# Designing a minibinder for an Acinetobacter Knr4/Smi1-like protein

The target is a Knr4/Smi1-like domain-containing protein from Acinetobacter: MIIQKLKQHFINQNLRINQPTTLLEILKFEQKYEVKLPQIFKEYFILFNGTGEANFGDEGYSFFSLTEFRPTKDLKGLENFPHANCFVFSEFLLWVTAYAVKLDEYGNELGIYEICNTHNKVCHHFEEFISMIMTNNCDHLP

The starting design is an 84-residue minibinder: MTKAQIEYKKIMKTVGDQLVENPVYMRDVKNKPQFKEFSRLQLELFRKFKSGTITKKDLEDFKKFLKSDKFKDLTGVDFSLYLN

The two are predicted to dock like this:
């Protein structure tokens, strides 16, 4: 399963990883933000829960815990970010770039968007994003 | 990894730990000239880290920037307290 591979990828780099979260915490999150999370993100938080902001793997990315996972509209400094219903899940080298997933009302992923000088869609699914990082095929990310 | 690559990772861990402990969110300062300088330096240095061409001089120059008044003004952290 791709999330277990991602977790192991960072363990193999001797990177500290977060404690996994629980289904209860995910339900509280979904109620608070009035959102339905895709199954892959539920698995991500339950099995791995990220590395923590500013705690970088060898590829330069940190991955957020559930408590760090926030909608772009709630984050100071992102007033010019034009895409609705986006949640930030990763940052690169202390916010040189960051990445958000756009969700619809049914919990479907609509795209992965960069947060830098530009706000382009860089791929469609979270699985594609993490695969690029694990295979070190990141030269095309900003 | 080379000695320089290992030191780069240690420096980045130190910077990350202090920025987490001192809540100046880097995204809140992205428009400042000091952040743009930081971003450019990070990208240049990271490319050298990945290719294995990063040198001790690169790291000394990086630490000089991180300890500078510019970066202290940007982050609110005096990295001369945490970096040799």
């Amino acid at each position: 399963m791709i999330i277990q591979k991602l977790k192991q990828h960072f363990i193999n780099q001797n990177l500290r990883i977060n404690q996994p979260t629980t289904l209860l915490e995910i339900l509280k999150f979904e109620q608070k933000y009035e959102v339905k999370l895709p199954q892959i993100f539920k698995e991500y938080f339950i099995l791995f829960n990220g590395t923590g902001e500013a705690n970088f793997g060898d590829e330069g990315y940190s991955f957020f815990s559930l408590t760090e996972f926030r909608p772009t509209k709630d984050l100071k400094g992102l007033e010019n970010f034009p895409h609705a219903n986006c949640f930030v899940f990763s940052e690169f080298l202390l916010w040189v770039t960051a990445y958000a997933v756009k969700l619809d009302e049914y919990g479907n992923e609509l795209g992965i968007y960069e947060i830098c000088n530009t706000h382009n869609k860089v791929c469609h699914h979270f699985e594609e994003f993490i695969s690029m990082i694990m295979t070190n095929n990141c030269d095309h990310l900003p | 990894m080379t000695k320089a690559q290992i030191e780069y990772k240690k420096i980045m861990k130190t910077v990350g730990d202090q920025l987490v402990e001192n809540p100046v969110y880097m995204r809140d300062v992205k428009n400042k000239p000091q952040f743009k300088e930081f971003s450019r330096l990070q990208l240049e240095l990271f490319r050298k880290f990945k290719s294995g061409t990063i040198t001790k001089k690169d790291l000394e120059d990086f630490k000089k920037f991180l300890k500078s008044d510019k970066f202290k003004d940007l982050t609110g952290v005096d990295f001369s307290l945490y970096l040799n």

The site includes the target's largely nonpolar F92, L93, L94, W95 and V96, an acid-rich loop running from E53 to G60, and another loop holding K76, G77 and L78. The binder faces it with three helices and a loop.

Nothing here comes from a binding experiment; every structure and outcome is computed. Each step makes one mutation in the template, the best design so far, which changes only where stated.

## The binder's loop and flanking helices

If K30->F were the only difference from the starting design, would predicted binding remain the same? No, it would increase. In the binder's loop, K30 forms hydrogen bonds with the backbone of the target's W95 and V96. Phenylalanine instead lies against the target's G77, L78, W95 and C116, and the binder's N31 gains a hydrogen bond to the backbone of that G77. This greasy patch probably suits a nonpolar side chain better than a charged one. The F30 variant becomes the template.

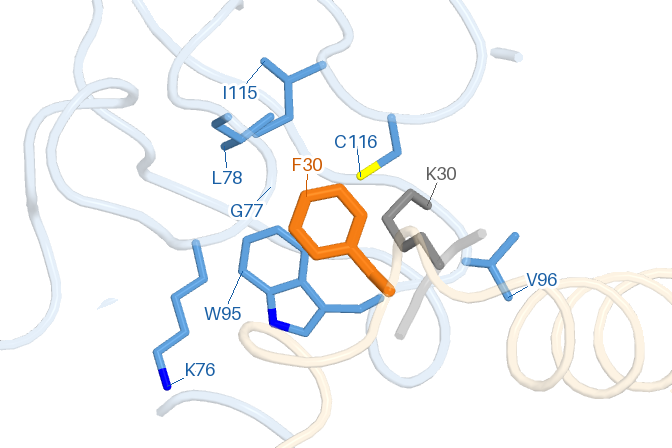
K30->F near the target's G77, L78, W95 and C116, with the old side chain in gray, the new one in orange and target residues in blue. These views use one predicted model apiece and draw its polar contacts as dashes; some don't hold up in repeat predictions, and the text doesn't count them.

Is the Y25->L variant a predicted improvement over the template? No, it's a step backward. Y25, in helix 2, rests on the target's E53 and A54, whereas leucine finds no lasting partner. The shorter side chain probably cannot reach that loop.

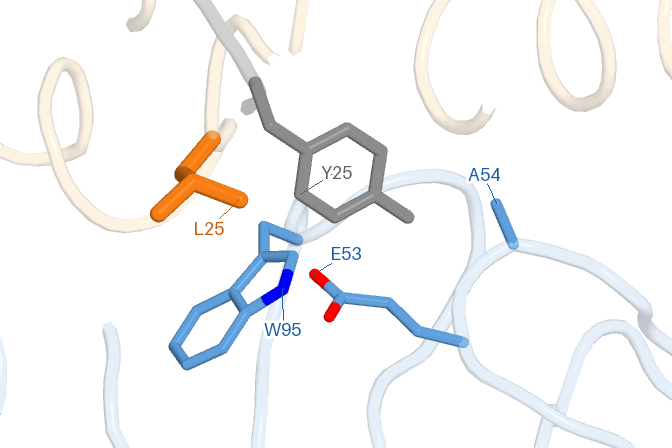
Y25->L with the target's E53, A54 and W95.

Could M12->K cost the binder some of its grip? Yes, the predicted grip loosens sharply. M12, in helix 1, touches the target's F56 and L94. Lysine keeps F56 and forms a hydrogen bond to the backbone of the target's G57, but gives up L94, as does the binder's V15. The new bond apparently cannot pay for placing a charge on this nonpolar surface.

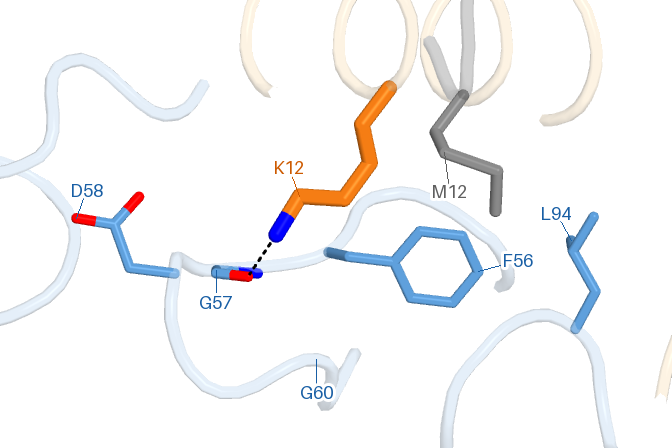
M12->K with the target's F56, G57 and L94.

Is it correct to say that the F46->Y variant outperforms the template? Incorrect; it is predicted to underperform by a wide margin. F46, in helix 3, nestles among the target's E59, G60, F92 and L93. Tyrosine makes hydrogen bonds to the backbone of the target's D58 and E59, but loses G60 and F92. The added hydroxyl seems to pull the ring out of a snug seat.

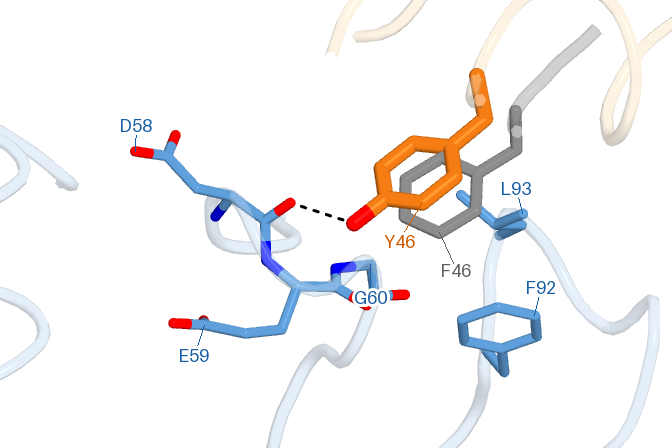
F46->Y with the target's D58, E59, G60, F92 and L93.

Is predicted binding lower or higher after N31->S? Lower. The binder's loop residue N31 touches the target's G77 and donates a hydrogen bond to its backbone. Serine makes no consistent contact, and the neighboring F30 also leaves that glycine. Serine may be too short to hold the two loops together.

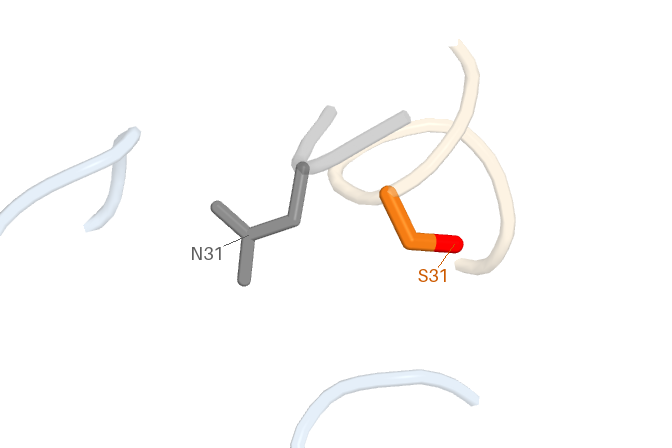
N31->S, with the old binder laid onto the new pose and no target residue near enough to draw.

Should G16->W be considered a gain-of-binding variant? No, it loses a great deal of predicted binding. G16, in helix 1, only grazes the target's A54 and L94. Tryptophan leans on the target's A54 and N55 and forms a hydrogen bond to the A54 backbone. Meanwhile the binder's V15, M26 and F30 lose the target's L94, W95 and G77, respectively, suggesting that the bulky ring props the surfaces apart.

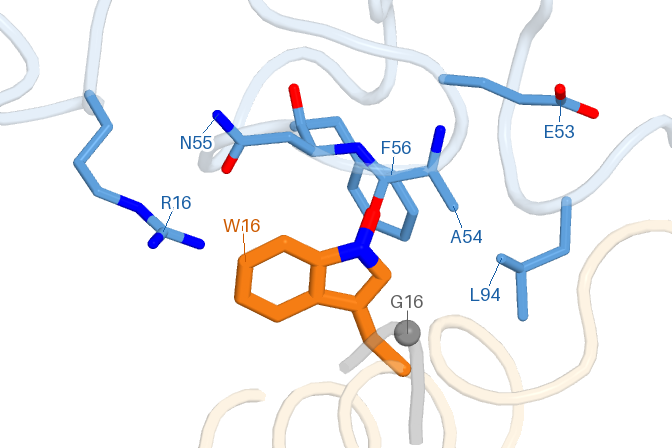
G16->W with the target's A54, N55, F56 and L94.

## Around the target's L94 and V96

If F38->I were the only difference from the template, would predicted binding remain the same? No, it would fall steeply. F38, in helix 3, covers the target's L94, while isoleucine has no stable contact with the target. The binder's M12 also loses that leucine, and its M26 loses the target's W95. Being hydrophobic is apparently not enough without the ring's reach and shape.

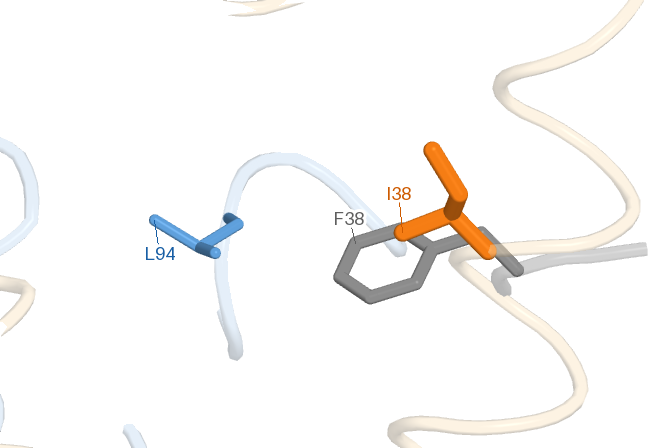
F38->I beside the target's L94.

Is the S39->Q variant an improvement over the template? No, the prediction is a step backward. S39, in helix 3, touches the target's V96, and glutamine keeps that contact while adding a hydrogen bond to the valine's backbone. The binder's F30 shifts from the target's G77 to I115, and its N31 loses the bond to G77. The long side chain may fit awkwardly, though the contacts leave the cause unclear.

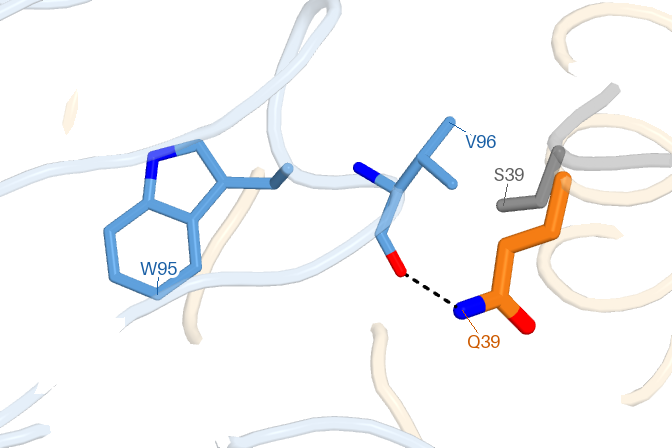
S39->Q with the target's W95 and V96.

Could S39->N cost the binder some of its grip? No, the predicted grip tightens. Like serine, asparagine sits against the target's V96. Nearby, the binder's Q42 gains contact with the target's L93 and a hydrogen bond to the backbone of L94, so this shorter amide may help helix 3 settle. The binder's F30 and N31 change as they do with glutamine, so those shifts cannot alone explain either outcome, and N31's bond appears dispensable here. The design with F30 and N39 becomes the template.

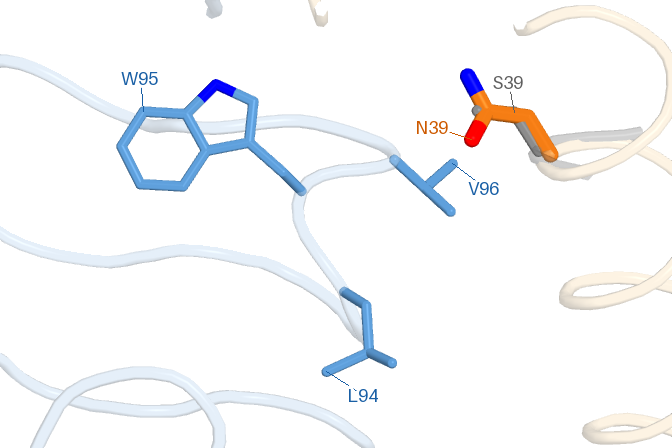
S39->N with the target's L94, W95 and V96.

Is it correct to say that the K50->N variant outperforms the template? Incorrect; it underperforms in the prediction. K50, in helix 3, just brushes the target's D58 and N136, and asparagine forms a hydrogen bond with N136. However, the binder's M12 loses the target's L94, its M26 loses W95, and Q42 moves its backbone bond from the target's L94 to L93. Those central losses, and perhaps the missing positive charge near an acidic loop, may outweigh the new bond.

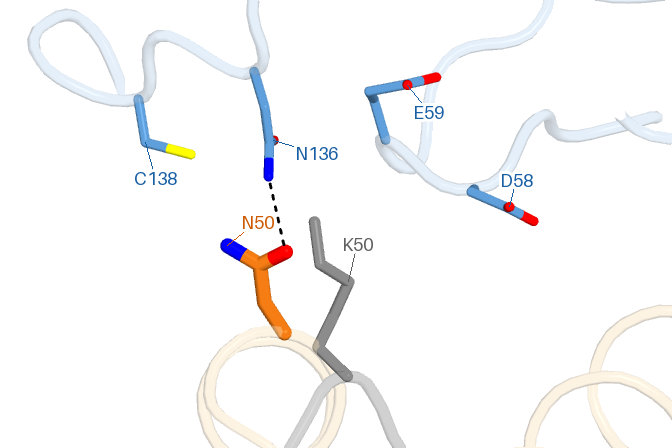
K50->N with the target's D58, E59 and N136.

Is predicted binding lower or higher after V15->Y? Much lower. Valine and tyrosine both touch the target's L94 from helix 1. With tyrosine present, though, the binder's F38 loses that leucine and Q42 loses its bond to the leucine's backbone. The large ring probably crowds a space that several side chains share.

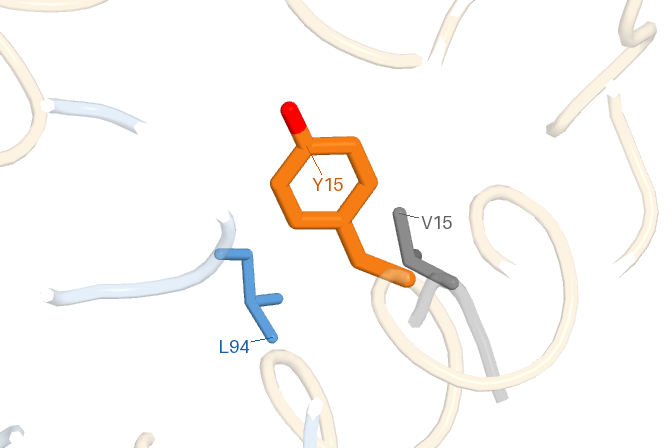
V15->Y beside the target's L94.

## The loop beside the target's W95

Should F30->A be considered a gain-of-binding variant? No, its predicted effect is neutral. In this template, the binder's F30 spans the target's L78, W95, A98 and I115. Alanine retains only W95, while the binder's M26 picks up the target's L94. The ring appears unnecessary, so the earlier gain at position 30 may owe more to removing lysine than to adding bulk.

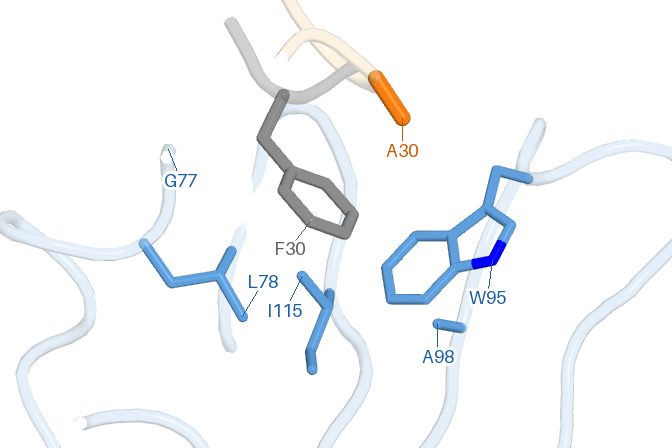
F30->A with the target's L78, W95, A98 and I115.

If V29->I were the only difference from the template, would predicted binding remain the same? Yes, about the same. V29, in the binder's loop, has no regular partner on the target, whereas the longer isoleucine reaches the target's W95. This extra touch is probably too peripheral to matter.

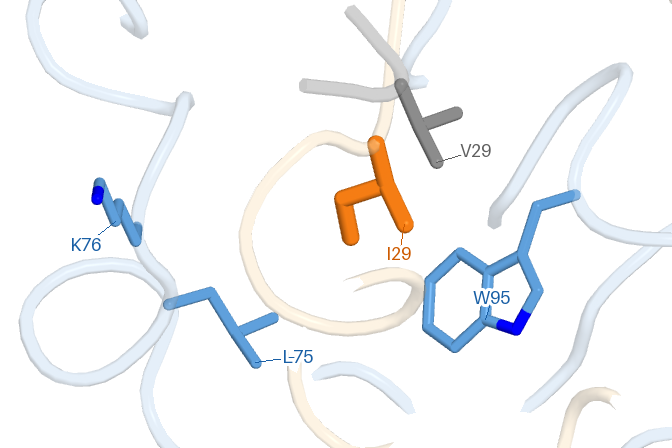
V29->I with the target's L75, K76 and W95.

## The target's acidic loop and F92 to L94

Is the F38->N variant a predicted improvement over the template? No, it's a long step backward. Asparagine, like isoleucine before it, gives up F38's contact with the target's L94. The binder's L19 now touches that leucine, but Q42 loses both its contact and its backbone bond there. With a polar and a nonpolar replacement both faring badly, the large ring itself seems important.

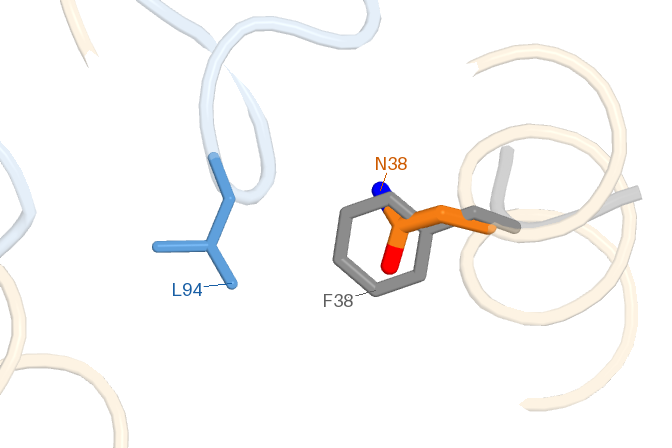
F38->N beside the target's L94.

Could M12->Q cost the binder some of its grip? Yes, the predicted grip loosens. Glutamine is close to methionine in size, yet it only skims the target's F56 and misses L94. The binder's F30 also loses the target's I115. Together with the lysine result, this suggests that position 12 needs a nonpolar side chain, since even an uncharged amide falls short.

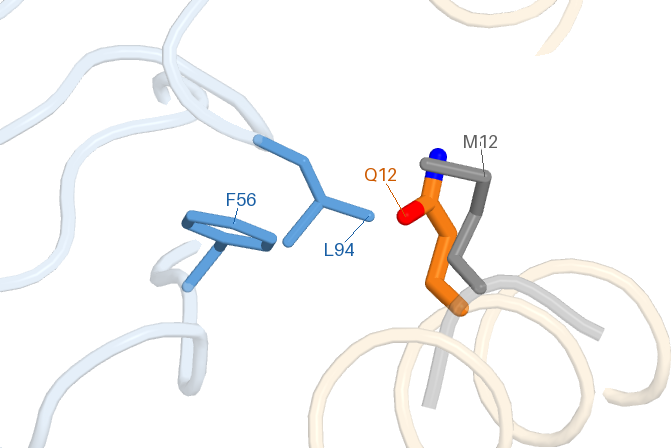
M12->Q with the target's F56 and L94.

Is it correct to say that the K9->E variant outperforms the template? Incorrect; it is predicted to underperform badly. K9, in helix 1, forms a salt bridge with the target's D58 in the starting design, but meets it only lightly in the template. Glutamate stays clear of the target, the binder shifts position, and its M12 and M26 lose the target's F56 and W95, respectively. Repulsion from the acidic loop is a likely cause, since charges act even without close contact.

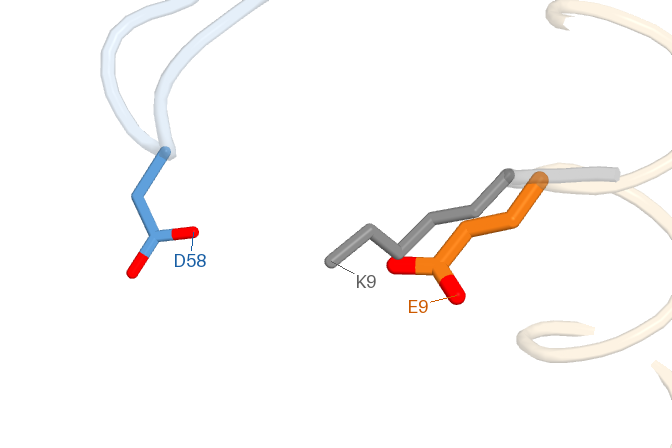
K9->E near the target's D58.

Is predicted binding lower or higher after F46->L? Far lower. Leucine keeps phenylalanine's contacts with the target's E59, F92 and L93, but loses G60, as tyrosine does. The binder's Q42 also lets go of the target's L94. This hollow seems to suit a flat, unsubstituted ring, which leucine underfills and tyrosine's hydroxyl disturbs.

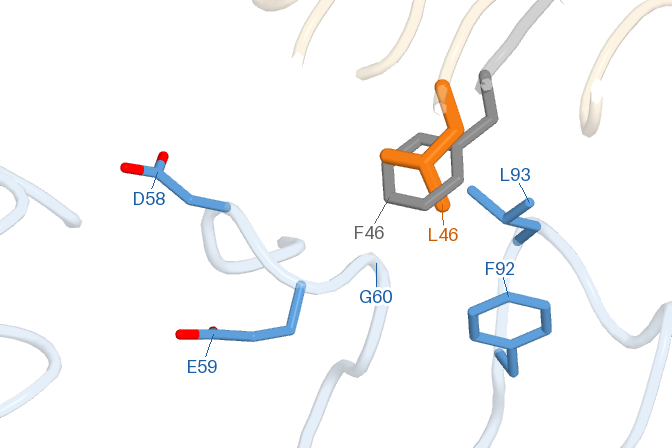
F46->L with the target's E59, G60, F92 and L93.

Should F30->L be considered a gain-of-binding variant? No, predicted binding is essentially unchanged. Leucine keeps the target's L78 and I115 while giving up W95 and A98. As with alanine, this suggests that the loop position tolerates nonpolar side chains of quite different sizes.

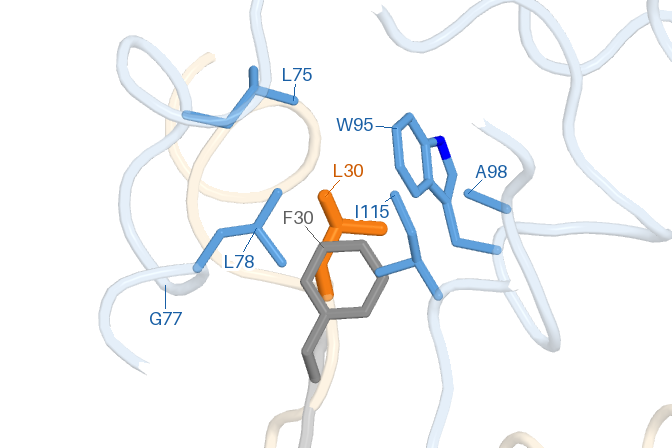
F30->L with the target's L78, W95, A98 and I115.

## What this target wants

The best design carries K30->F and S39->N. Its interface is modelled with confidence, and it is predicted to bind far better than the starting design.

Its sequence is: MTKAQIEYKKIMKTVGDQLVENPVYMRDVFNKPQFKEFNRLQLELFRKFKSGTITKKDLEDFKKFLKSDKFKDLTGVDFSLYLN

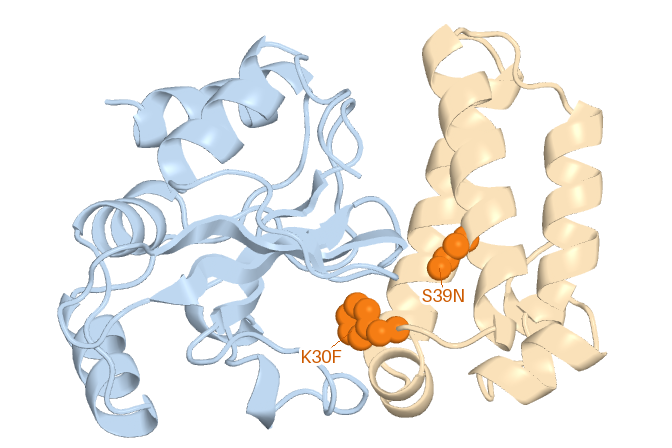
The final complex, with the target in pale blue, the binder in pale orange and the side chains that differ from the start as orange spheres.

The predictions favor a close-fitting nonpolar cluster around the target's L94, made of the binder's M12, which also reaches the target's F56, the compact V15 and the aromatic F38. They favor phenylalanine at binder position 46, against the target's E59, G60, F92 and L93. Asparagine is preferred at 39, beside the target's V96, with the binder's Q42 bonding to the backbone of the target's L94.

Toward the edges, the predictions favor keeping the binder's Y25 and N31, and lysines at 9 and 50 near the acidic loop. Position 30 does about equally well with alanine, leucine or phenylalanine, and position 29 with valine or isoleucine.

They disfavor large rings at binder positions 15 and 16, polar or charged side chains at 12, a negative charge at 9, smaller substitutes for F38 or F46, tyrosine at 46 and glutamine at 39. Above all, they favor preserving the nonpolar fit over adding a hydrogen bond that disturbs it.